The starting design is a 72-residue helical minibinder that sits against a putative signal-transduction protein containing cAMP-binding and CBS domains, from Cyclobacteriaceae.

Target sequence, possibly a single domain of that protein: MEKIKKTAEDVMSHKLVFIDGMDTVKEAVDLIRKENVNALMVKKRNQHDALGIVTVSDVIKKVYNLNMDPKEVNVFEIMTKPAIAIPYDMNIRYITRLMLRAKIQSAPVDKMGECIGMIYLNNLLHEGYLI

Starting binder: MSLEEFLRRFPDSTLIRQLREAVRADDEEAFRIIYIAILFAELGMSKAEVNGLTDEQREEARQIVLKFIEEN

Predicted complex (target, then binder):
């Protein structure tokens, strides 16, 4: 079945991996490796809180390059919070503009306040959604 | 449709919730990113129109959102 119009929900990865902001960066790296993902969603502390996101790039830039001990750094210290979320029904052409303007490679997809998936810019290109 | 009308009609949409959060946090960069996304995706503005936006127009938009937050 061919898609004539593509939205965030149509092109997202359904694999979501969550971590607690109080977990260490070492635990984040272990989870990234175990699940084979490039980003983790950081849990809300309560129903009024925002989701965070921590990426492989965050770990490299903020821990490895600074010679910090990943066992001594917590996820909340390097995460982006609030994570910029993509509306589930946003057309793919606007998704790329938003993500590039925000300088992000990974973003959660939101549907009615719930994170339902993840968009990776490289996957959009690799899977042929763009070209 | 204007930003003010979009706020009234879709107060709980993803982008509007994020716009309000950016204002509450006094996060100008996040506000600009989300506002531009609304202009493109929801209000139908062209690249040329968006590129022509002034700081004053962005501040007017921020004040509209602040007023919306205070009233709701």
């Amino acid at each position: 079945m061919e898609k004539i119009k593509k939205t965030a929900e149509d092109v997202m990865s359904h694999k979501l991996v969550f971590i607690d902001g109080m977990d260490t960066v070492k635990e984040a790296v272990d989870l990234i490796r175990k699940e084979n993902v490039n980003a983790l969603m950081v849990k809300k502390r309560n129903q009024h809180d925002a989701l965070g996101i921590v990426t492989v790039s965050d770990v490299i830039k903020k821990v490895y390059n600074l010679n910090m001990d990943p066992k001594e750094v917590n996820v909340f210290e390097i995460m982006t919070k609030p994570a910029i979320a993509i509306p589930y029904d946003m057309n793919i052409r606007y998704i790329t503009r938003l993500m590039l303007r925000a300088k992000i490679q990974s973003a959660p997809v939101d549907k009615m306040g719930e994170c339902i998936g993840m968009i990776y810019l490289n996957n959009l290109l690799h899977e042929g959604y763009l070209i | 449709m204007s930003l003010e009308e979009f706020l009234r009609r879709f107060p709980d949409s993803t982008l509007i919730r994020q716009l309000r959060e950016a204002v509450r946090a006094d996060d100008e960069e996040a506000f600009r990113i989300i506002y531009i996304a609304i202009l493109f995706a929801e209000l139908g503005m062209s690249k040329a129109e968006v590129n022509g936006l002034t700081d004053e127009q962005r501040e007017e938009a921020r004040q509209i959102v602040l007023k919306f937050i205070e009233e709701n």

All structures and outcomes here come from computation, so treat them as plausible predictions that no experiment has checked.

The binder's helix 2 lies along target loop residues: Thr14 and Arg17 engage Asp110, Leu15 rests on Pro87 and Met90, and Gln18 hydrogen-bonds to the backbone of Ala85. Helix 3 sets Ile33, Ile36, Ala37, Phe40 and Ala41 against a target helix bearing Tyr94, Arg97, Leu98, Arg101 and Ala102.

## Trial 1: Ala41→Ser

In the model, Ala41→Ser makes the binder stickier toward the target. Both side chains lie against target Tyr94, so the local contact doesn't explain the gain. Elsewhere, binder Asn51 picks up a hydrogen bond to target Arg101, and binder Lys47 no longer sits near the like charge of target Arg97, which suggests an indirect benefit. This becomes the running best.

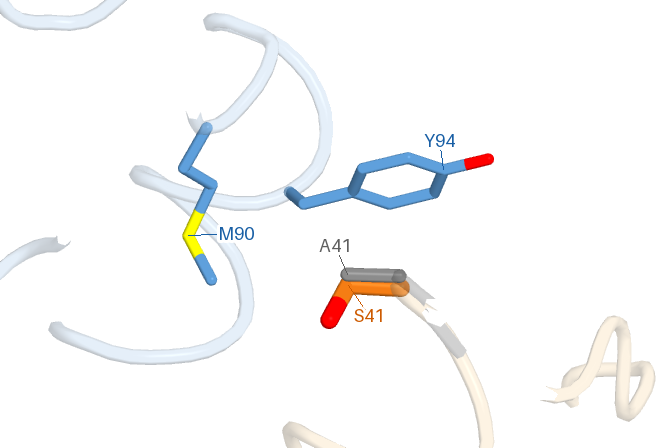
Ala41→Ser beside target Met90 and Tyr94, with the old side chain gray, the new one orange and target residues blue. Only one of the repeated predictions is pictured each time, with dashes for its possible hydrogen bonds; a bond that most other predictions lack is treated as absent in the text.

## Trial 2: Ile33→Glu

Introduced into the running best, Ile33→Glu produces a large loss in predicted binding. The isoleucine nestles against target Ile84 and Ala102, while the variant cannot be placed reliably. Burying a carboxylate against these nonpolar residues probably costs too much, and Ile33 stays.

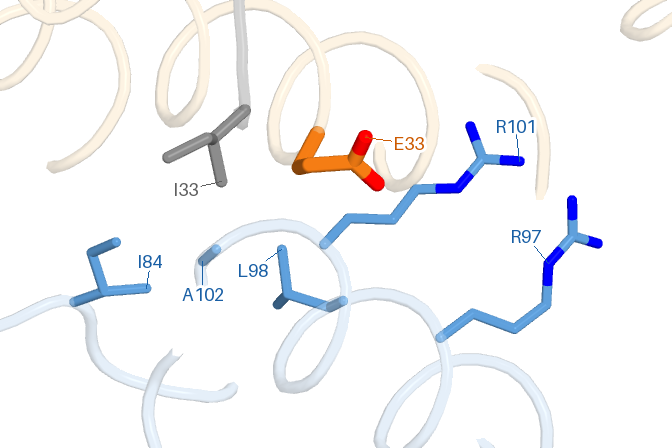
Ile33→Glu among target Ile84, Leu98, Arg101 and Ala102.

## Trial 3: Ile36→Trp

When Ile36→Trp is modeled, the complex is destabilized. Isoleucine leans on target Arg101, and tryptophan reaches Arg97 as well. Aromatic rings can stack well with arginine, so the contacts alone don't account for the loss; perhaps the bulk fits awkwardly. The replacement is dropped.

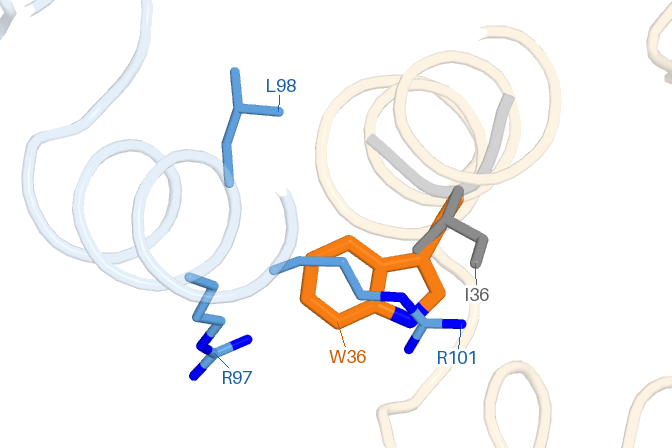
Ile36→Trp with target Arg97, Leu98 and Arg101.

## Trial 4: Gln18→Met

After Gln18→Met, the predicted affinity is much lower. Glutamine hydrogen-bonds to the backbone of target Ala85, whereas the variant has no dependable binding position. Methionine is similar in length but lacks the amide, so the likely loss is a directional bond that locates helix 2. Gln18 is kept.

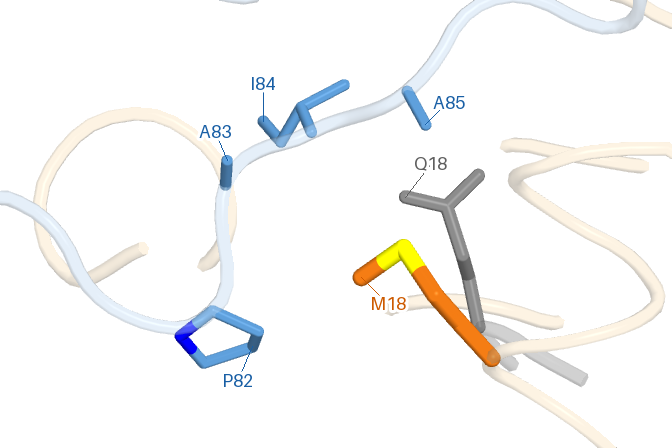
Gln18→Met laid onto the earlier design's pose, near target Ile84 and Ala85.

## Trial 5: Arg17→Tyr and Ile33→Trp

With Arg17→Tyr and Ile33→Trp, the binder is likely far looser than the running best. No convincing complex emerges. Tyrosine cannot reproduce the salt bridge to target Asp110, and tryptophan may be too large for the space by target Ile84 and Ala102. Either could be responsible, and both are discarded.

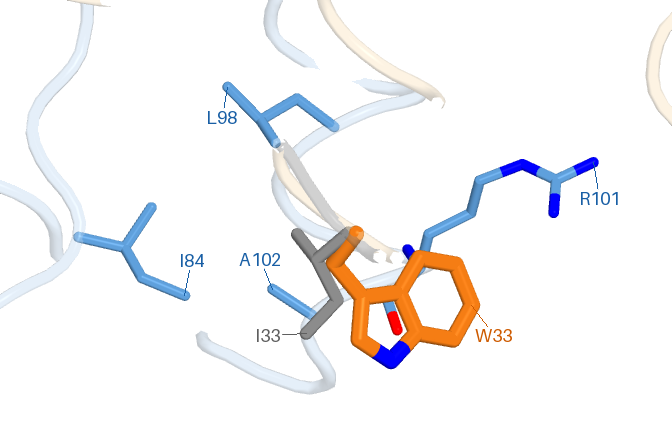
Ile33→Trp laid onto the earlier design's pose, with target Ile84, Leu98 and Ala102.

## Trial 6: Arg17→Leu and Ile34→Val

Together, Arg17→Leu and Ile34→Val leave the modeled binder much less sticky. Its placement becomes uncertain. Ile34 only grazes target Ile84, so losing the charge that pairs with target Asp110 is the more obvious suspect, although neither replacement is tested alone. The running best stands.

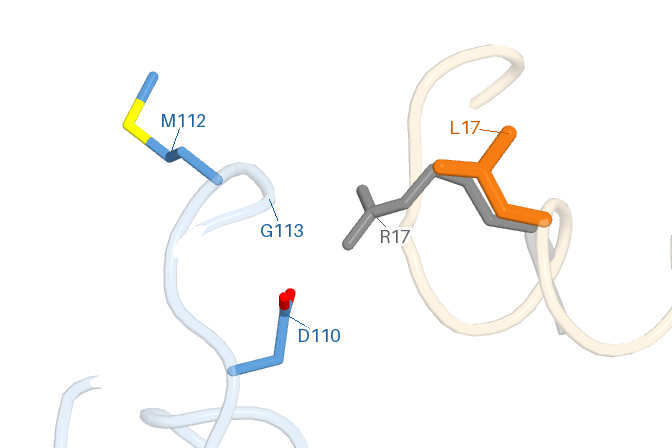
Arg17→Leu laid onto the earlier design's pose, near target Asp110, Met112 and Gly113.

## Trial 7: Ile34→His and Phe40→Gln

Putting Ile34→His and Phe40→Gln into the running best causes a steep drop in computed binding. Phe40 spans target Tyr94, Arg97 and Leu98, but glutamine retains only Tyr94. His34 settles against target Ile84, while binder Ile33 shifts from Ile84 to Leu98 and binder Asn51 loses its bond to target Arg101. Reduced aromatic coverage and disturbed packing may both contribute. Neither replacement is kept.

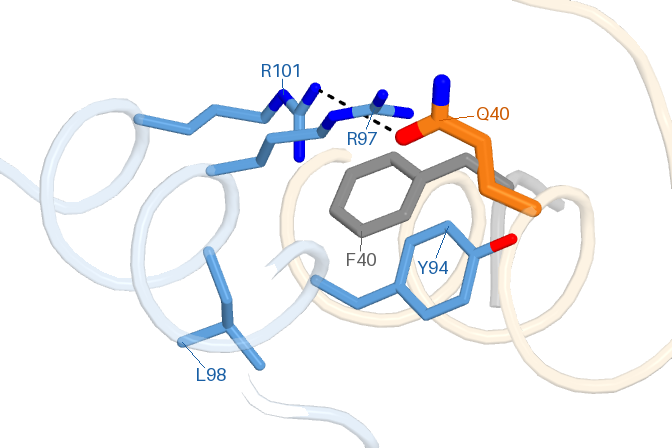
Phe40→Gln against target Tyr94, Arg97, Leu98 and Arg101.

## Trial 8: Phe40→Val and Ser41→Thr

When Phe40→Val and Ser41→Thr are modeled, the complex is strongly destabilized. Both original residues meet target Tyr94, and the variant finds no clear seat. Valine lacks the ring's reach, and both newcomers are beta-branched, which could also strain helix 3. The pair is dropped.

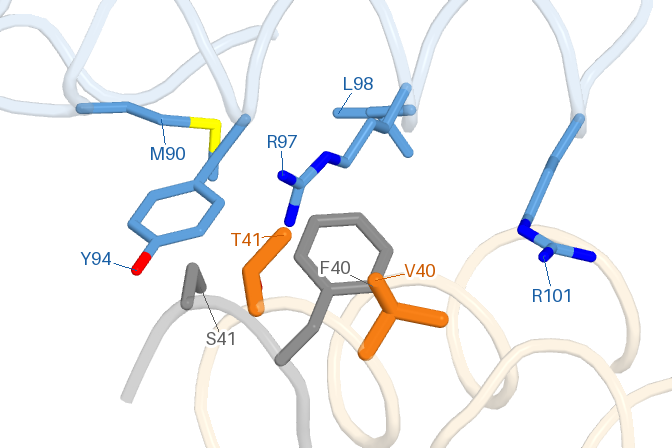
Phe40→Val and Ser41→Thr with target Met90, Tyr94, Arg97 and Leu98.

## Trial 9: Ile34→Arg

After Ile34→Arg, the expected affinity is far lower. Ile34 merely brushes target Ile84, which hardly explains so large an effect, and the variant's contacts are too uncertain to read. A long, charged side chain may disrupt this nonpolar edge or the binder's own packing. Ile34 remains.

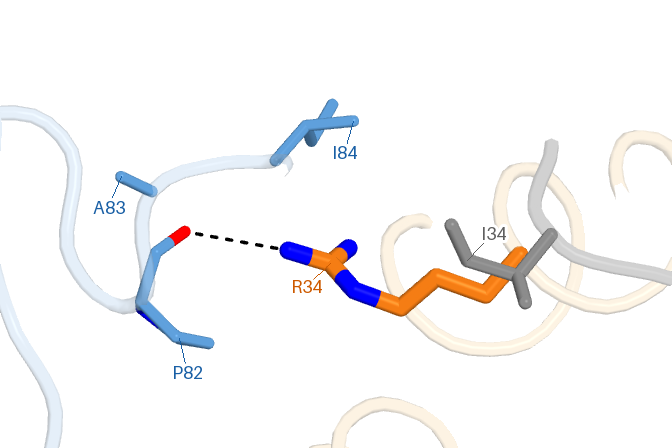
Ile34→Arg near target Pro82, Ala83 and Ile84.

## Trial 10: Leu15→Tyr and Ala37→Val

A binder carrying Leu15→Tyr and Ala37→Val is predicted to be far looser than the running best. Leu15 covers target Pro87 and Met90, and Ala37 meets target Leu98; the variant has no trustworthy docking. Valine might crowd the closely apposed helices, or tyrosine might bury its hydroxyl unfavorably. Both are set aside.

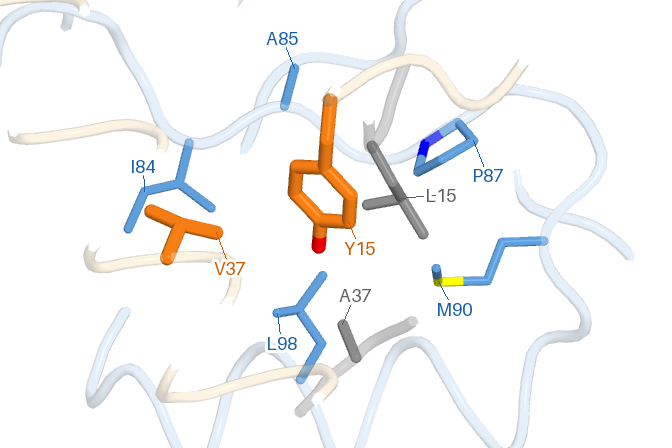
Leu15→Tyr and Ala37→Val with target Pro87, Met90 and Leu98.

## Trial 11: Glu21→Met and Val50→Asn

In the prediction, Glu21→Met and Val50→Asn render the binder much less sticky. Glu21 on helix 2 rests against target Pro82, and Val50 on helix 4 skims target Arg101. With only these modest contacts and no reliable structure for the new complex, the cause is unclear. The running best is unchanged.

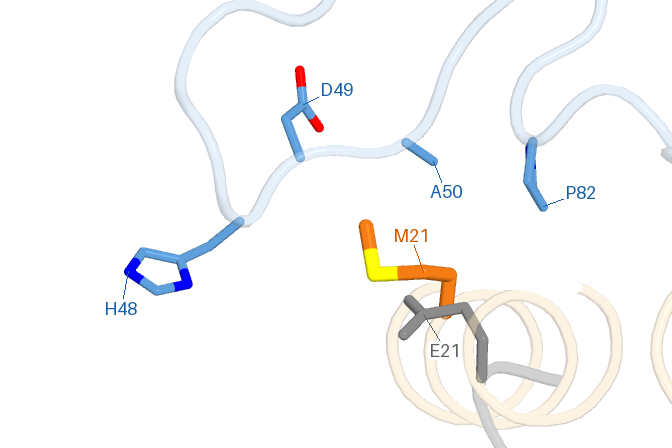
Glu21→Met near target His48, Asp49, Ala50 and Pro82.

## Trial 12: Ala30→Ile and Lys47→Asp

Introduced into the running best, Ala30→Ile and Lys47→Asp produce a gain in predicted binding. Neither old residue holds a consistent target contact. Now Ile30 on helix 3 reaches target Ile84, and Asp47 on helix 4 forms a salt bridge with target Arg97. Added nonpolar burial and a complementary charge are both plausible contributors, and the pair is carried forward.

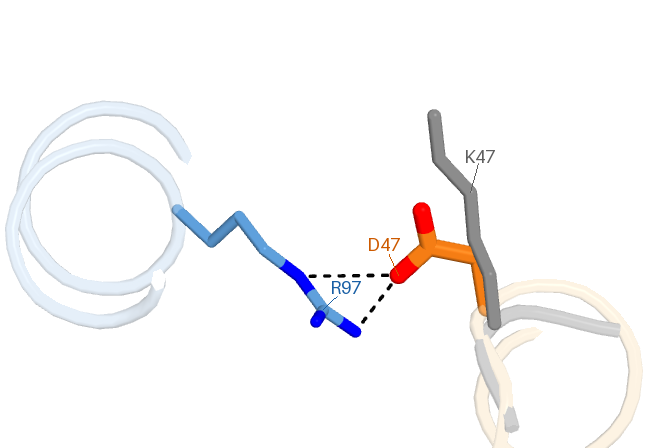
Lys47→Asp beside target Arg97.

## Trial 13: Leu15→Trp and Met45→Asp

When Leu15→Trp and Met45→Asp are modeled, the complex is about as stable as before. Tryptophan keeps leucine's contacts with target Pro87 and Met90 and adds Leu98, while binder loop position 45 gives up a faint touch on target Arg97.

Nearby, binder Ser46 and Glu49 engage Arg97, and Glu49 gains a backbone hydrogen bond with target Arg101. However, binder Ala37 leaves Leu98 and Asp47 loses its salt bridge. These exchanges appear to cancel, and neither replacement is adopted.

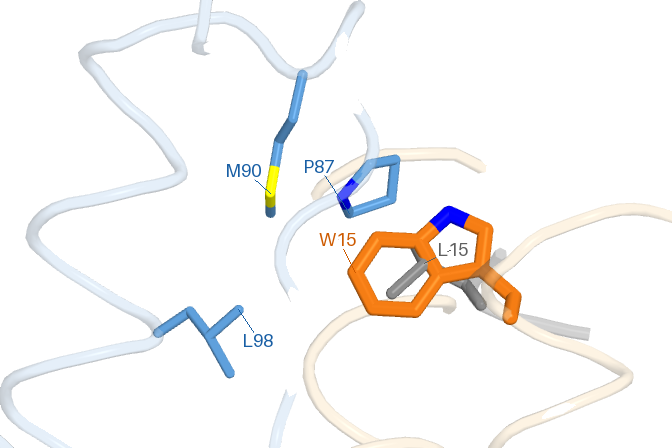
Leu15→Trp with target Pro87, Met90 and Leu98.

## Trial 14: Ile36→Glu and Leu66→Lys

After Ile36→Glu and Leu66→Lys, the computed affinity is higher. Where isoleucine simply lies against target Arg101, glutamate forms a salt bridge, and binder Phe40 now contacts that arginine too. Position 66 on helix 5 has no lasting target contact before or after. Charge pairing is the likelier explanation, and fits the poor showing of extra bulk in trial 3, but Glu36 is not tested alone. Both join the running best.

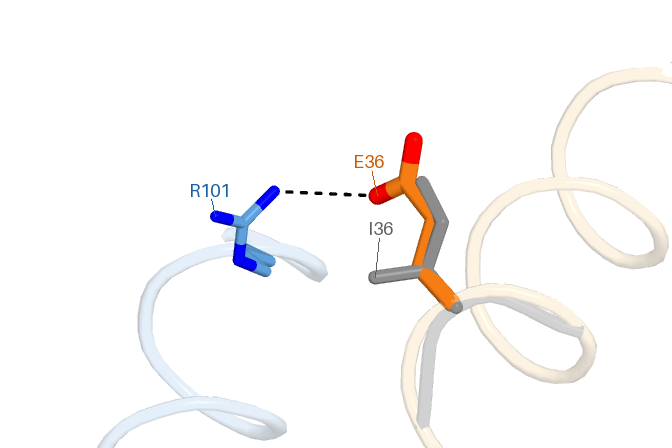
Ile36→Glu beside target Arg101.

## Trial 15: Leu15→Val and Gln18→Ala

With Leu15→Val and Gln18→Ala, the binder is expected to be far looser than the running best. It also sits differently. Val15 loses target Met90 and only grazes Pro87 and Asp89, while Ala18 rests on Pro87, with the hydrogen bond to target Ala85 gone. Shortening both side chains probably removes what holds helix 2 in register, so the originals stay.

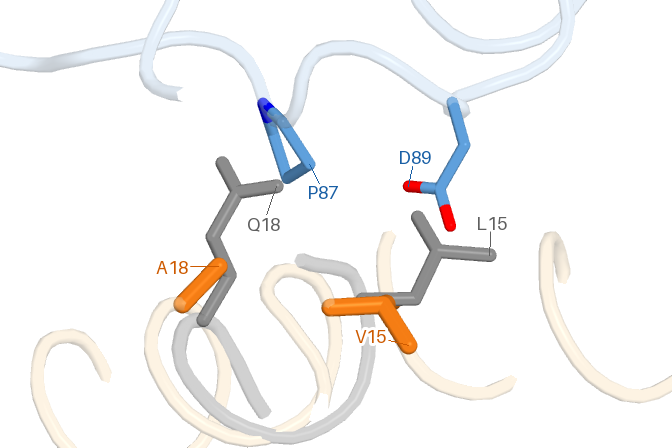
Leu15→Val and Gln18→Ala near target Pro87 and Asp89, with the old binder laid onto the new pose.

## Trial 16: Phe40→Leu

In the model, Phe40→Leu leaves the binder about as sticky as it was. Leucine retains target Arg97 and Arg101 but loses Tyr94 and Leu98, while binder Asp47 adds packing against Arg97. A fairly large hydrophobic side chain seems sufficient in this background, even without a ring. The running best keeps Phe40.

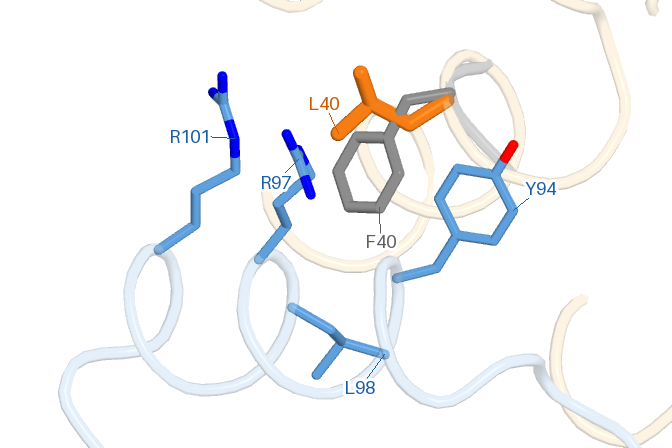
Phe40→Leu with target Tyr94, Arg97, Leu98 and Arg101.

## Trial 17: Asp47→Thr

Introduced into the running best, Asp47→Thr produces essentially no net change in predicted binding. Asp47 by now bridges target Arg97 and Arg101, whereas threonine scarcely reaches them, and binder Phe40 loses its Arg101 contact. These salt bridges apparently add little here. The gain in trial 12 may therefore owe more to Ile30 or to removing lysine, or Glu36 may now supply enough negative charge. Asp47 stays.

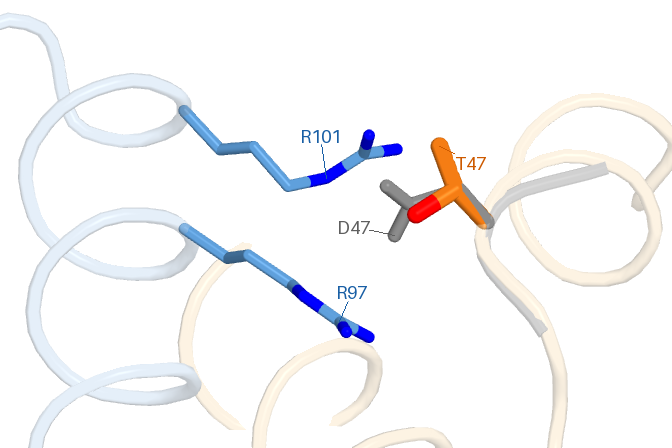
Asp47→Thr beside target Arg97 and Arg101.

## Trial 18: Glu21→Arg and Ser46→Thr

When Glu21→Arg and Ser46→Thr are modeled, the stability of the complex is essentially unaffected. Glu21 has no persistent target contact in this background, and arginine reaches target Ala50 without evident benefit. Binder loop position 46 makes no regular contact with either side chain. Neither replacement is taken up.

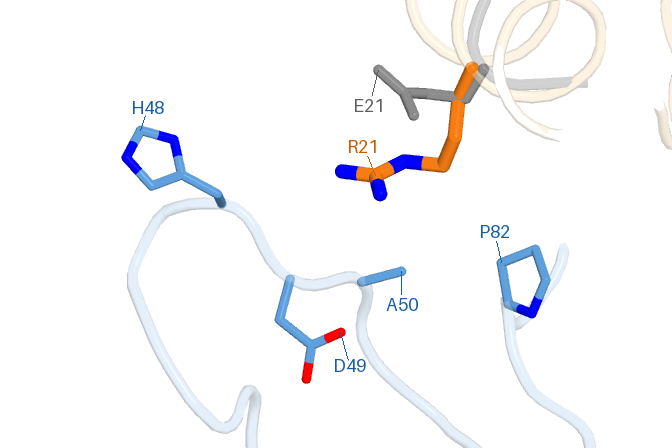
Glu21→Arg near target His48, Asp49, Ala50 and Pro82.

## The overall best and what the target wants

The best design is the one from trial 14, combining Ala30→Ile, Ile36→Glu, Ala41→Ser, Lys47→Asp and Leu66→Lys. It is predicted to bind far better than the start, with a confidently modeled interface.

Its sequence: MSLEEFLRRFPDSTLIRQLREAVRADDEEIFRIIYEAILFSELGMSDAEVNGLTDEQREEARQIVKKFIEEN

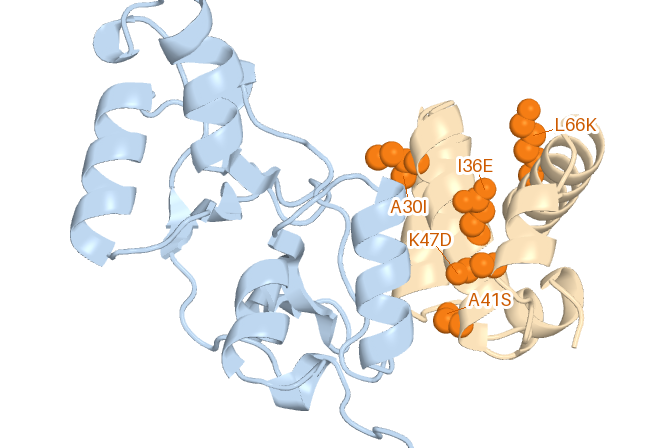
The whole final complex, with the target pale blue, the binder pale orange and side chains that differ from the start as orange spheres.

On binder helix 2, the predictions favor keeping Gln18's amide against the backbone of target Ala85, Thr14 and Arg17 at target Asp110, and a substantial hydrophobic residue at 15 over target Pro87 and Met90. On helix 3, they favor isoleucine at 33 against target Ile84 and Ala102, phenylalanine or leucine at 40, and small residues at 37 and 41, with serine preferred to alanine at 41. Single replacements support the choices at 18, 33, 40 and 41; the rest depend on paired replacements or, for Thr14, contacts alone.

Around target Arg97 and Arg101, the favored designs carry glutamate at binder position 36 and aspartate or threonine at 47, while Ile30 extends the nonpolar contact with target Ile84. The predictions argue against glutamate at 33, arginine at 34, tryptophan at 36 and removal of the amide at 18. More tentatively, they also disfavor losing the charge at 17 or putting a short or polar side chain at 40.